# Editing a nanobody against a DUF1795 domain-containing protein

The target is a DUF1795 domain-containing protein from Bacteroidota.

Target sequence: MKYFKSLVFCFLVIPAFTISAQIHQLKEISLFEDKLQIKVPIDFEVMTEELLKIKYPLSRRPTLAYSNEKGNINVAFNLTPSPANQELIETYKNTFVKTFKSFYPSAEWKDQGIRNVNGQNVGYLELITPAADTNIYNLIFFTNLNDKLLLCTFNCSEEILPEWKSTAAEIMNSLNVKK

Starting nanobody, numbered sequentially along the chain: QVQLQESGGGLVQAGGSLRLSCAASGRVSDITRIGWYRQAPGKEREFVATIYWGGSTLYADSVKGRFTISRDNAKNTVYLQMNSLKPEDTAVYYCAAEAQVPFETLGTPGMEKAYWGQGTQVTVSS

Here is the predicted structure of the unmutated complex.
């Protein structure tokens, strides 16, 4: 009868904690004068101005970005000057789908749509795009913040996507815009 | 969009030198880096060297000390100086550019597009 408890311990180790040990822990951050709350991986740091200049040497840079130490897994934010509200999100999504299909004709599209996230409609595109030395997984999601279009991107190499796909979705689903 | 044109390939004896050129045109202001890749018959394409627009360079171990990548910003051209060539350097050499997405409000951070040249043959005879 006591040997039954050893079997229960083995079951607890295999299914739940193996998945949790591979799932990345997240921390909540507040951005844009506390108007946006979102979760990012706990070991990600905000890119310094120096790293931003190395990674984005041209003038078009994200408003801010979080990355792992290597800089090859990124959560980036661009608060654009483009007007936006909840009624425009579907129009933006339809426009982005057309534009990205034209610009990346060989991309592998995994999904696209609109999702209600914490009381707000969020548009999203999910696609794998070719790069010179690897393929890149991109989860692009967007909504209105302060009447402007907020663009958010999670990306990583396709090679590590099985490790990161559920975390990418969790990041998007954590988006919370303060009314 | 970006267009790339390679030149400078050819036949050379082992120990010789060649200089490859990769001329970029189109939306060159979007380019963040240009690199060289090579593919021998029956083998996978492999990285050779890259130069970032900030000037940093990176080389494959197999070419360090023999190959030098450089850039002429006025001509939007990247060069690969190949010295001490070996028969194992025989391949089609491709240049590739990574460029930022050219969308106005859609310029999503971290998204780039790769553009490839048509390739130039390098043959090193013994």
């Amino acid at each position: 009868m006591k040997y039954f408890k050893s079997l229960v311990f083995c079951f607890l180790v295999i299914p739940a904690f193996t998945i949790s040990a591979q799932i990345h822990q997240l921390k909540e951050i507040s951005l844009f004068e506390d108007k946006l709350q979102i979760k990012v991986p706990i070991d990600f740091e905000v890119m310094t101005e120096e790293l931003l200049k190395i990674k984005y040497p041209l003038s078009r840079r994200p408003t801010l970005a979080y990355s792992n130490e290597k800089g090859n897994i990124n959560v980036a934010f661009n608060l654009t000057p483009s007007p936006a509200n909840q009624e425009l999100i579907e129009t933006y999504k339809n426009t982005f789908v057309k534009t990205f299909k034209s610009f990346y004709p060989s991309a592998e599209w995994k999904d696209q749509g609109i999702r209600n996230v914490n009381g707000q409609n969020v548009g999203y595109l999910e696609l794998i795009t070719p790069a010179a030395d690897t393929n890149i997984y991109n989860l692009i999601f967007f909504t209105n913040l302060n009447d402007k279009l907020l663009l958010c991107t999670f990306n990583c190499s396709e090679e590590i996507l099985p490790e990161w796909k559920s975390t990418a979705a969790e990041i998007m689903n954590s988006l919370n815009v303060k009314k | 969009q970006v267009q790339l044109q390679e030149s400078g390939g050819g036949l050379v004896q082992a120990g010789g030198s060649l200089r490859l050129s990769c001329a970029a045109s189109g939306r060159v202001s979007d380019i963040t880096r240009i690199g060289w890749y090579r593919q021998a018959p029956g083998k996978e394409r492999e990285f050779v060297a890259t130069i970032y627009w900030g000037g940093s360079t990176l080389y494959a171990d197999s070419v360090k000390g023999r190959f030098t990548i450089s850039r002429d910003n006025a001509k939007n051209t990247v060069y690969l100086q190949m010295n001490s060539l070996k028969p194992e350097d025989t391949a089609v050499y491709y240049c590739a550019a990574e460029a930022q997405v050219p969308f106005e409000t859609l310029g999503t951070p971290g998204m780039e597009k790769a553009y490839w040249g048509q390739g130039t043959q390098v043959t090193v005879s013994s």

All structures and binding changes here are computed predictions, not measurements.

## Trial 1: Gln100 to Glu and Gly107 to Tyr

If Gln100 to Glu and Gly107 to Tyr are tested together, they should come out behind the starting design. In the binder's CDR3 loop, Gln100 rests against target Leu58 and Arg60 and hydrogen-bonds to the Arg60 backbone, while Gly107 grazes target Asn78. The variant has no reliable placement. Tyrosine may fit poorly in place of glycine, but the two effects cannot be separated, and neither edit is kept.

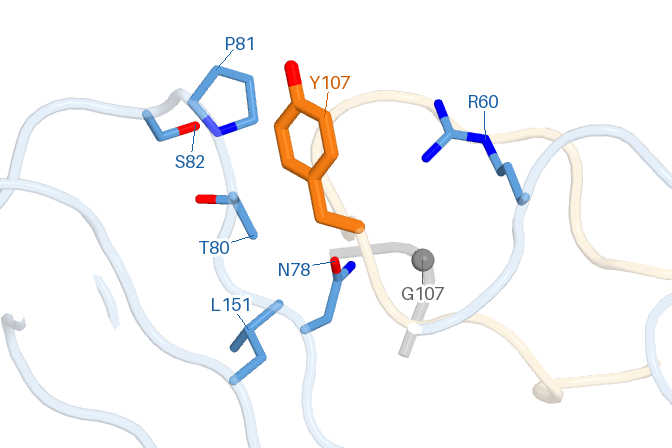
Gly107 to Tyr near target Arg60, Asn78 and Leu151, with the old residue gray, the new one orange and target residues blue. These views use one predicted model apiece and draw its polar contacts as dashes; some don't hold up in repeat predictions, and the text doesn't count them.

## Trial 2: Trp53 to Ser and Gln100 to Glu

Changing Trp53 to Ser and Gln100 to Glu in the binder is expected to leave affinity about the same. Glu100 forms a salt bridge with target Arg60, but in CDR2 the small serine only brushes target Pro57, where the tryptophan ring packs. A gain may be cancelling a loss. The starting design stays.

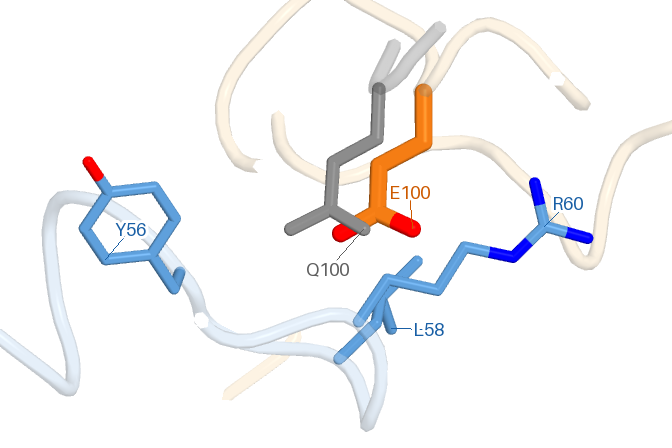
Gln100 to Glu beside target Tyr56, Leu58 and Arg60.

## Trial 3: Ser56 to Arg

For Ser56 to Arg, the prediction is weaker binding than the starting design. This CDR2 serine has no steady target contact, and the arginine variant cannot be placed with confidence, so the contacts do not explain the loss. The edit is dropped.

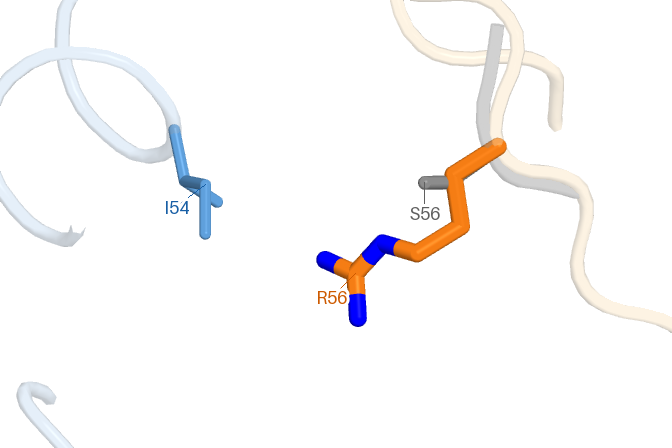
Ser56 to Arg near target Ile54, with the variant laid onto the earlier pose.

## Trial 4: Gln100 to Glu and Phe103 to Glu

With Gln100 to Glu and Phe103 to Glu, the complex is predicted to form more readily. Binder residue 103 gives up packing against target Thr99, Phe100 and Phe103, and both new glutamates form salt bridges with target Arg60, while binder Asp30 loses its own. Acidic groups in CDR3 plausibly suit this positive side chain, though neither edit is tried alone. Both carry forward into the best design so far.

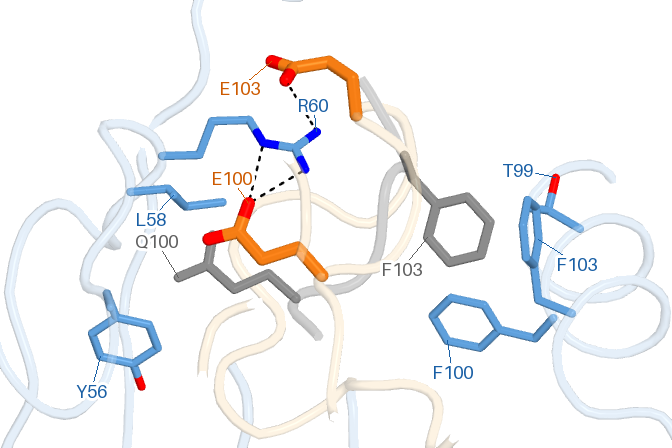
Gln100 to Glu and Phe103 to Glu with target Leu58, Arg60, Phe100 and Phe103.

## Trial 5: Lys113 to Glu

Lys113 to Glu is flagged in the prediction as probably far looser than the best design so far. In CDR3, Lys113 hydrogen-bonds to the backbone of target Phe103. A glutamate side chain cannot donate such a bond, which may explain the loss, although the variant's pose is uncertain. Lys113 stays.

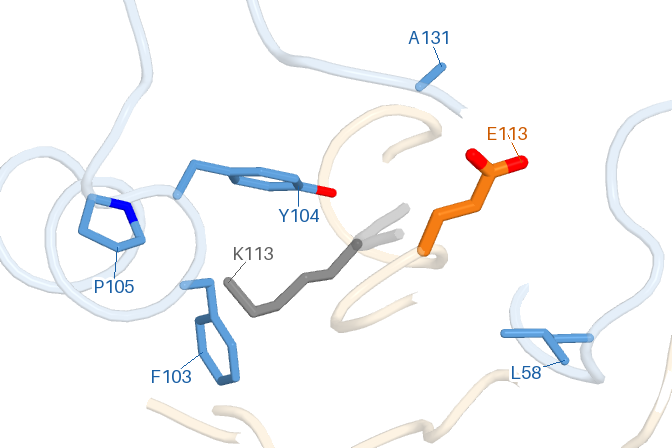
Lys113 to Glu near target Phe103, Tyr104 and Pro105.

## Trial 6: Val101 to Ile

If Val101 to Ile is tested, it should fall far behind the best design so far. This CDR3 valine lies against target Tyr104, and its backbone hydrogen-bonds to target Arg60. No dependable pose emerges with isoleucine, suggesting little room for even one more carbon. Valine is retained.

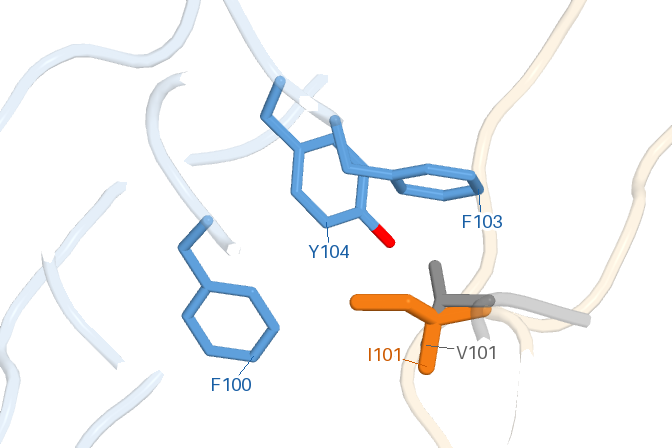
Val101 to Ile beside target Phe100, Phe103 and Tyr104.

## Trial 7: Gly107 to Ser

Gly107 to Ser in the binder is expected to lower affinity sharply. The glycine only skims target Asn78 and Leu151, yet the serine variant has no convincing placement. Glycine may permit a backbone shape or close approach that other residues hinder, and it remains in place.

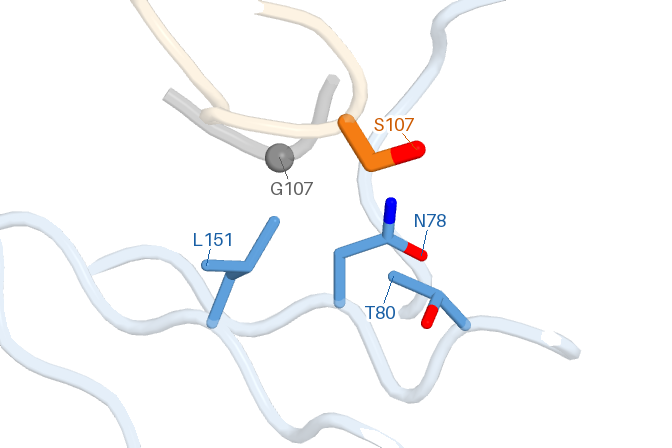
Gly107 to Ser with target Asn78, Thr80 and Leu151.

## Trial 8: Gly107 to Gln

For Gly107 to Gln, the computed call is weaker binding than the best design so far. Gln107 makes a backbone hydrogen bond to target Asn78 and meets target Thr80, but the binder shifts. Its framework Tyr37 leaves target Ala132 and Asp133 for Leu58, and its Thr32 loses target Pro57. The new contacts apparently do not repay the rearrangement, and the edit is dropped.

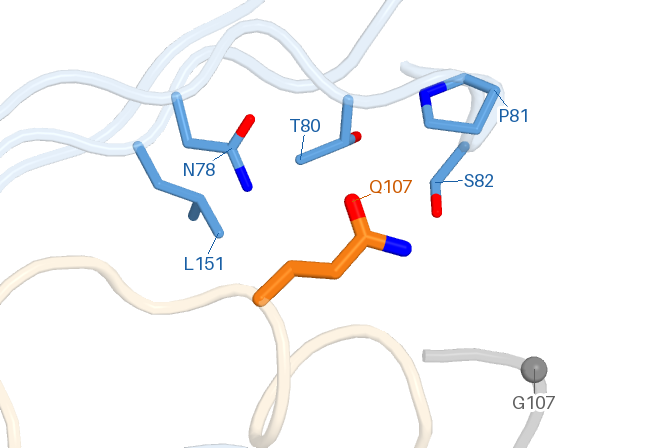
Gly107 to Gln near target Asn78 and Thr80, with the old binder laid onto the new pose.

## Trial 9: Glu100 to Leu and Glu104 to Gln

With Glu100 to Leu and Glu104 to Gln, the complex is predicted to form much less readily. Leucine cannot keep the salt bridge from Glu100 to target Arg60, whereas Glu104, also in CDR3, hardly reaches target Thr99. The missing bridge is a plausible cause, but the edits are paired and the new pose is unreliable. Neither is kept.

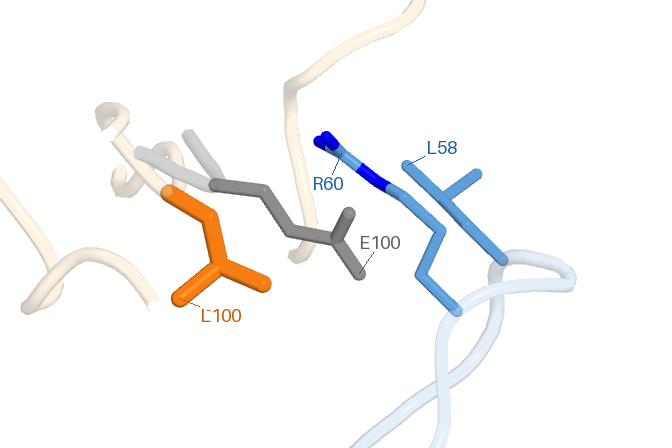
Glu100 to Leu beside target Leu58 and Arg60, with the variant laid onto the earlier pose.

## Trial 10: Arg33 to His

Arg33 to His is flagged as probably much looser in the prediction, and is not kept. This CDR1 arginine makes only glancing contact with target Asp133, and the variant's position is unresolved. So slight a contact does not explain the drop, though longer-range attraction to the aspartate could contribute.

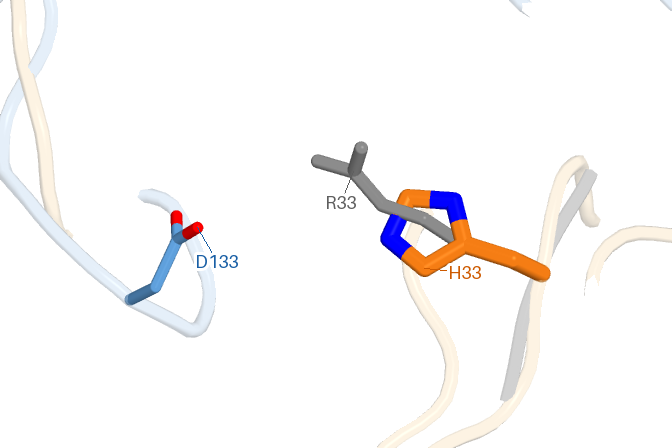
Arg33 to His near target Asp133, with the variant laid onto the earlier pose.

## Trial 11: Pro102 to Val and Glu104 to Gly

If Pro102 to Val and Glu104 to Gly are tested, they should come out far behind the best design so far. Binder Pro102 sits against target Phe103, and Glu104 brushes target Thr99. Removing a proline and adding a glycine could both loosen CDR3, consistent with the lack of a trustworthy pose. Both edits are discarded.

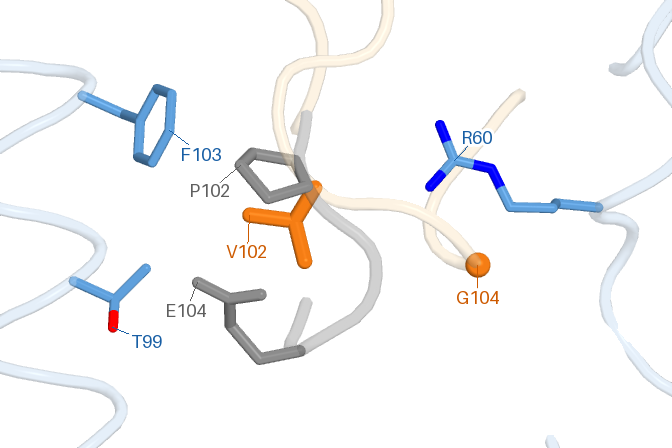
Pro102 to Val and Glu104 to Gly near target Arg60, Thr99 and Phe103, with the variant laid onto the earlier pose.

## Trial 12: Ser56 to Trp and Met111 to His

Changing Ser56 to Trp and Met111 to His in the binder is expected to lower affinity greatly. Ser56 by now touches target Ile54, and Met111 in CDR3 nestles among target Phe100, Tyr104, Asn138 and Ile140. The variant cannot be placed reliably. Polar histidine may suit that largely hydrophobic patch poorly, or tryptophan may crowd Ile54. Neither edit carries forward.

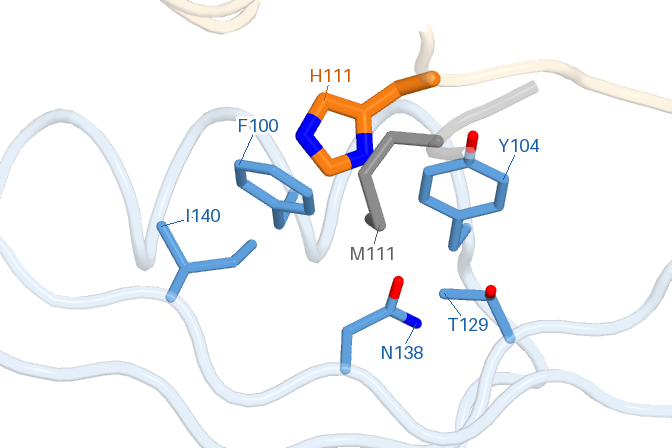
Met111 to His among target Phe100, Tyr104, Asn138 and Ile140.

## Trial 13: Thr105 to Asp and Ala114 to Val

For Thr105 to Asp and Ala114 to Val, both in CDR3, the prediction is much stronger binding than the best design so far. Val114 keeps alanine's contacts with target Ala131 and Ala132 and also reaches Pro130. Asp105 lies against target Phe103, whereas the threonine meets target Thr99 and Phe100.

Some contacts lapse, including the backbone hydrogen bond from binder Val101 to target Arg60. Fuller coverage of the nonpolar target loop by valine may outweigh them, but the gain belongs to the pair. Both edits carry forward.

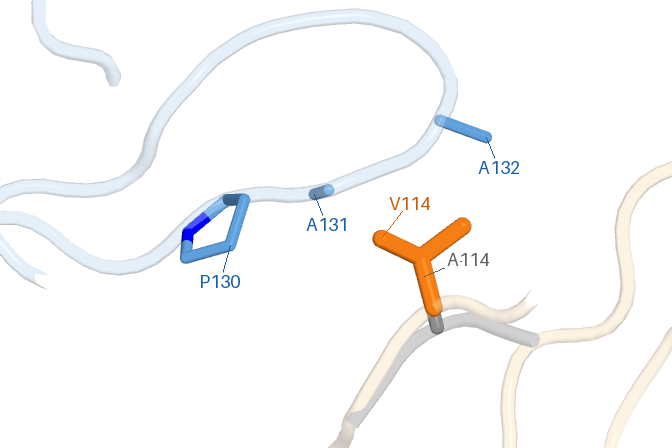
Ala114 to Val with target Pro130, Ala131 and Ala132.

## Trial 14: Glu104 to Gly and Gly107 to Tyr

With Glu104 to Gly and Gly107 to Tyr, the complex is predicted to form far less readily. Beforehand, binder Glu104 has no steady contact and the Gly107 backbone hydrogen-bonds to target Asn78. Afterwards both positions engage target Arg60, Gly104 through its backbone and Tyr107 by packing. The pose moves, breaking the salt bridge from binder Glu103 to Arg60 and the hydrogen bonds from binder Tyr37 and Glu98 to target Asp133 and Ala132. These losses probably outweigh the gains, and the pair is dropped.

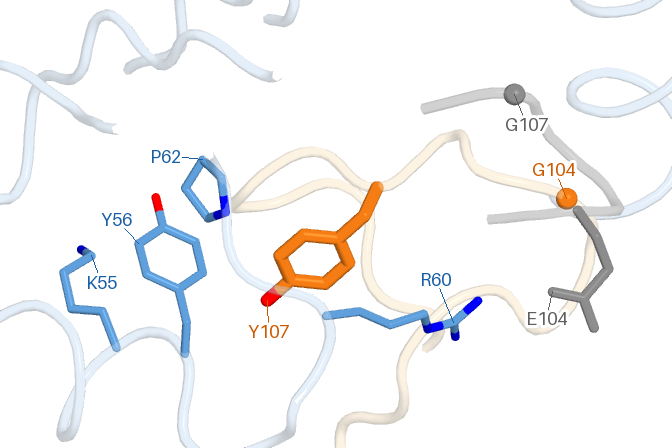
Gly107 to Tyr and Glu104 to Gly near target Tyr56, Arg60 and Pro62, with the old binder laid onto the new pose.

## Trial 15: Leu106 to Ile and Pro109 to Trp

The CDR3 pair Leu106 to Ile and Pro109 to Trp is flagged by the prediction as probably looser than the best design so far. Leu106 packs against target Thr99 and Phe100, while isoleucine, branched nearer the backbone, only grazes target Phe96. Trp109 retains proline's contacts with target Arg61, Pro62 and Asn78 but not Arg60. Poorer packing or a less rigid loop could be responsible. Neither edit is kept.

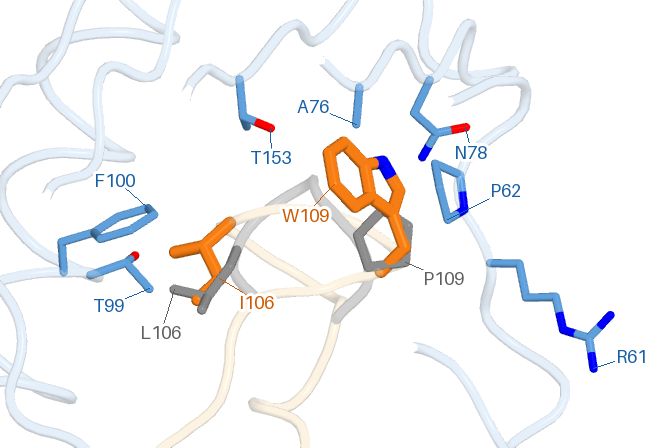
Pro109 to Trp and Leu106 to Ile with target Arg61, Pro62, Asn78, Thr99 and Phe100.

## Trial 16: Thr108 to Tyr

If Thr108 to Tyr is tested, it should come out ahead of the best design so far. This CDR3 position exchanges a hydrogen bond to target Thr153 for packing against target Phe100, Ile140, Leu151 and Thr153. The ring appears to fill a mostly hydrophobic space between helix and strands that threonine is too small to span. Elsewhere, the backbones of binder Val101 and Gly107 gain hydrogen bonds to target Arg60, while binder Glu103 loses its salt bridge. The edit carries forward.

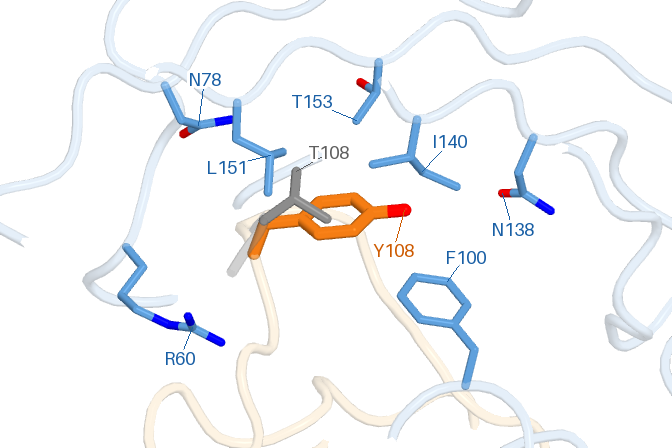
Thr108 to Tyr among target Phe100, Ile140, Leu151 and Thr153.

## Trial 17: Glu103 to Lys

Glu103 to Lys in the binder is expected to leave affinity essentially intact. Glu103 now rests against target Arg60 without a salt bridge, and lysine scarcely touches it. Tolerance of the reversal suggests that charge here matters little in this design. Glu103 stays.

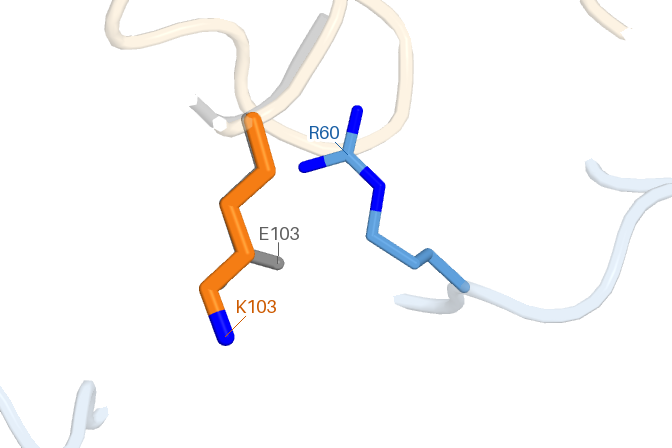
Glu103 to Lys beside target Arg60.

## The final design

The best design overall comes from trial 16 and carries Gln100 to Glu, Phe103 to Glu, Thr105 to Asp, Thr108 to Tyr and Ala114 to Val. It is predicted to bind far better than the start, with a confidently modelled interface.

Final sequence: QVQLQESGGGLVQAGGSLRLSCAASGRVSDITRIGWYRQAPGKEREFVATIYWGGSTLYADSVKGRFTISRDNAKNTVYLQMNSLKPEDTAVYYCAAEAEVPEEDLGYPGMEKVYWGQGTQVTVSS

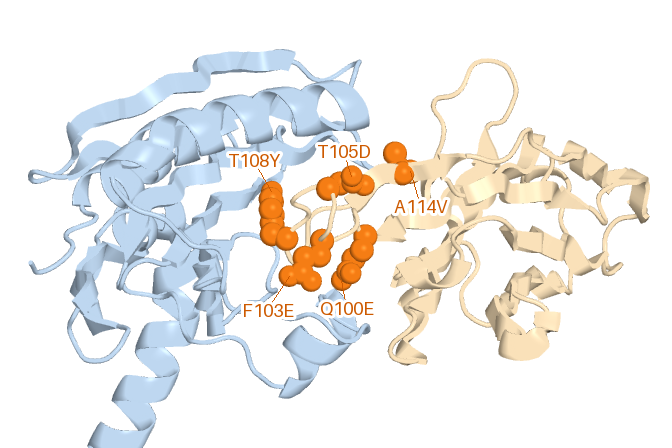
The final complex, with the target pale blue, the binder pale orange and side chains that differ from the start as orange spheres.

## What this target wants from a binder

The predictions favor an interface carried mainly by CDR3. The clearest preference is for an aromatic side chain, tyrosine, at binder position 108, against target Phe100, Ile140 and Leu151. They also favor an acid at 100 facing target Arg60, a compact hydrophobic valine at 114 on target Pro130 to Ala132, and aspartate at 105, though each of these gains comes from paired edits. Binder position 103 accepts either charge in the final setting.

The predictions argue against replacing binder Gly107, enlarging Val101, reversing the charge of Lys113 or exchanging Arg33 for histidine. Less directly, paired edits support keeping hydrophobic Leu106 and Met111 against the target's helix and the prolines at 102 and 109. Edits that shift the binder and cost it contacts with target Ala132 and Asp133 fare poorly, even when they add contacts elsewhere.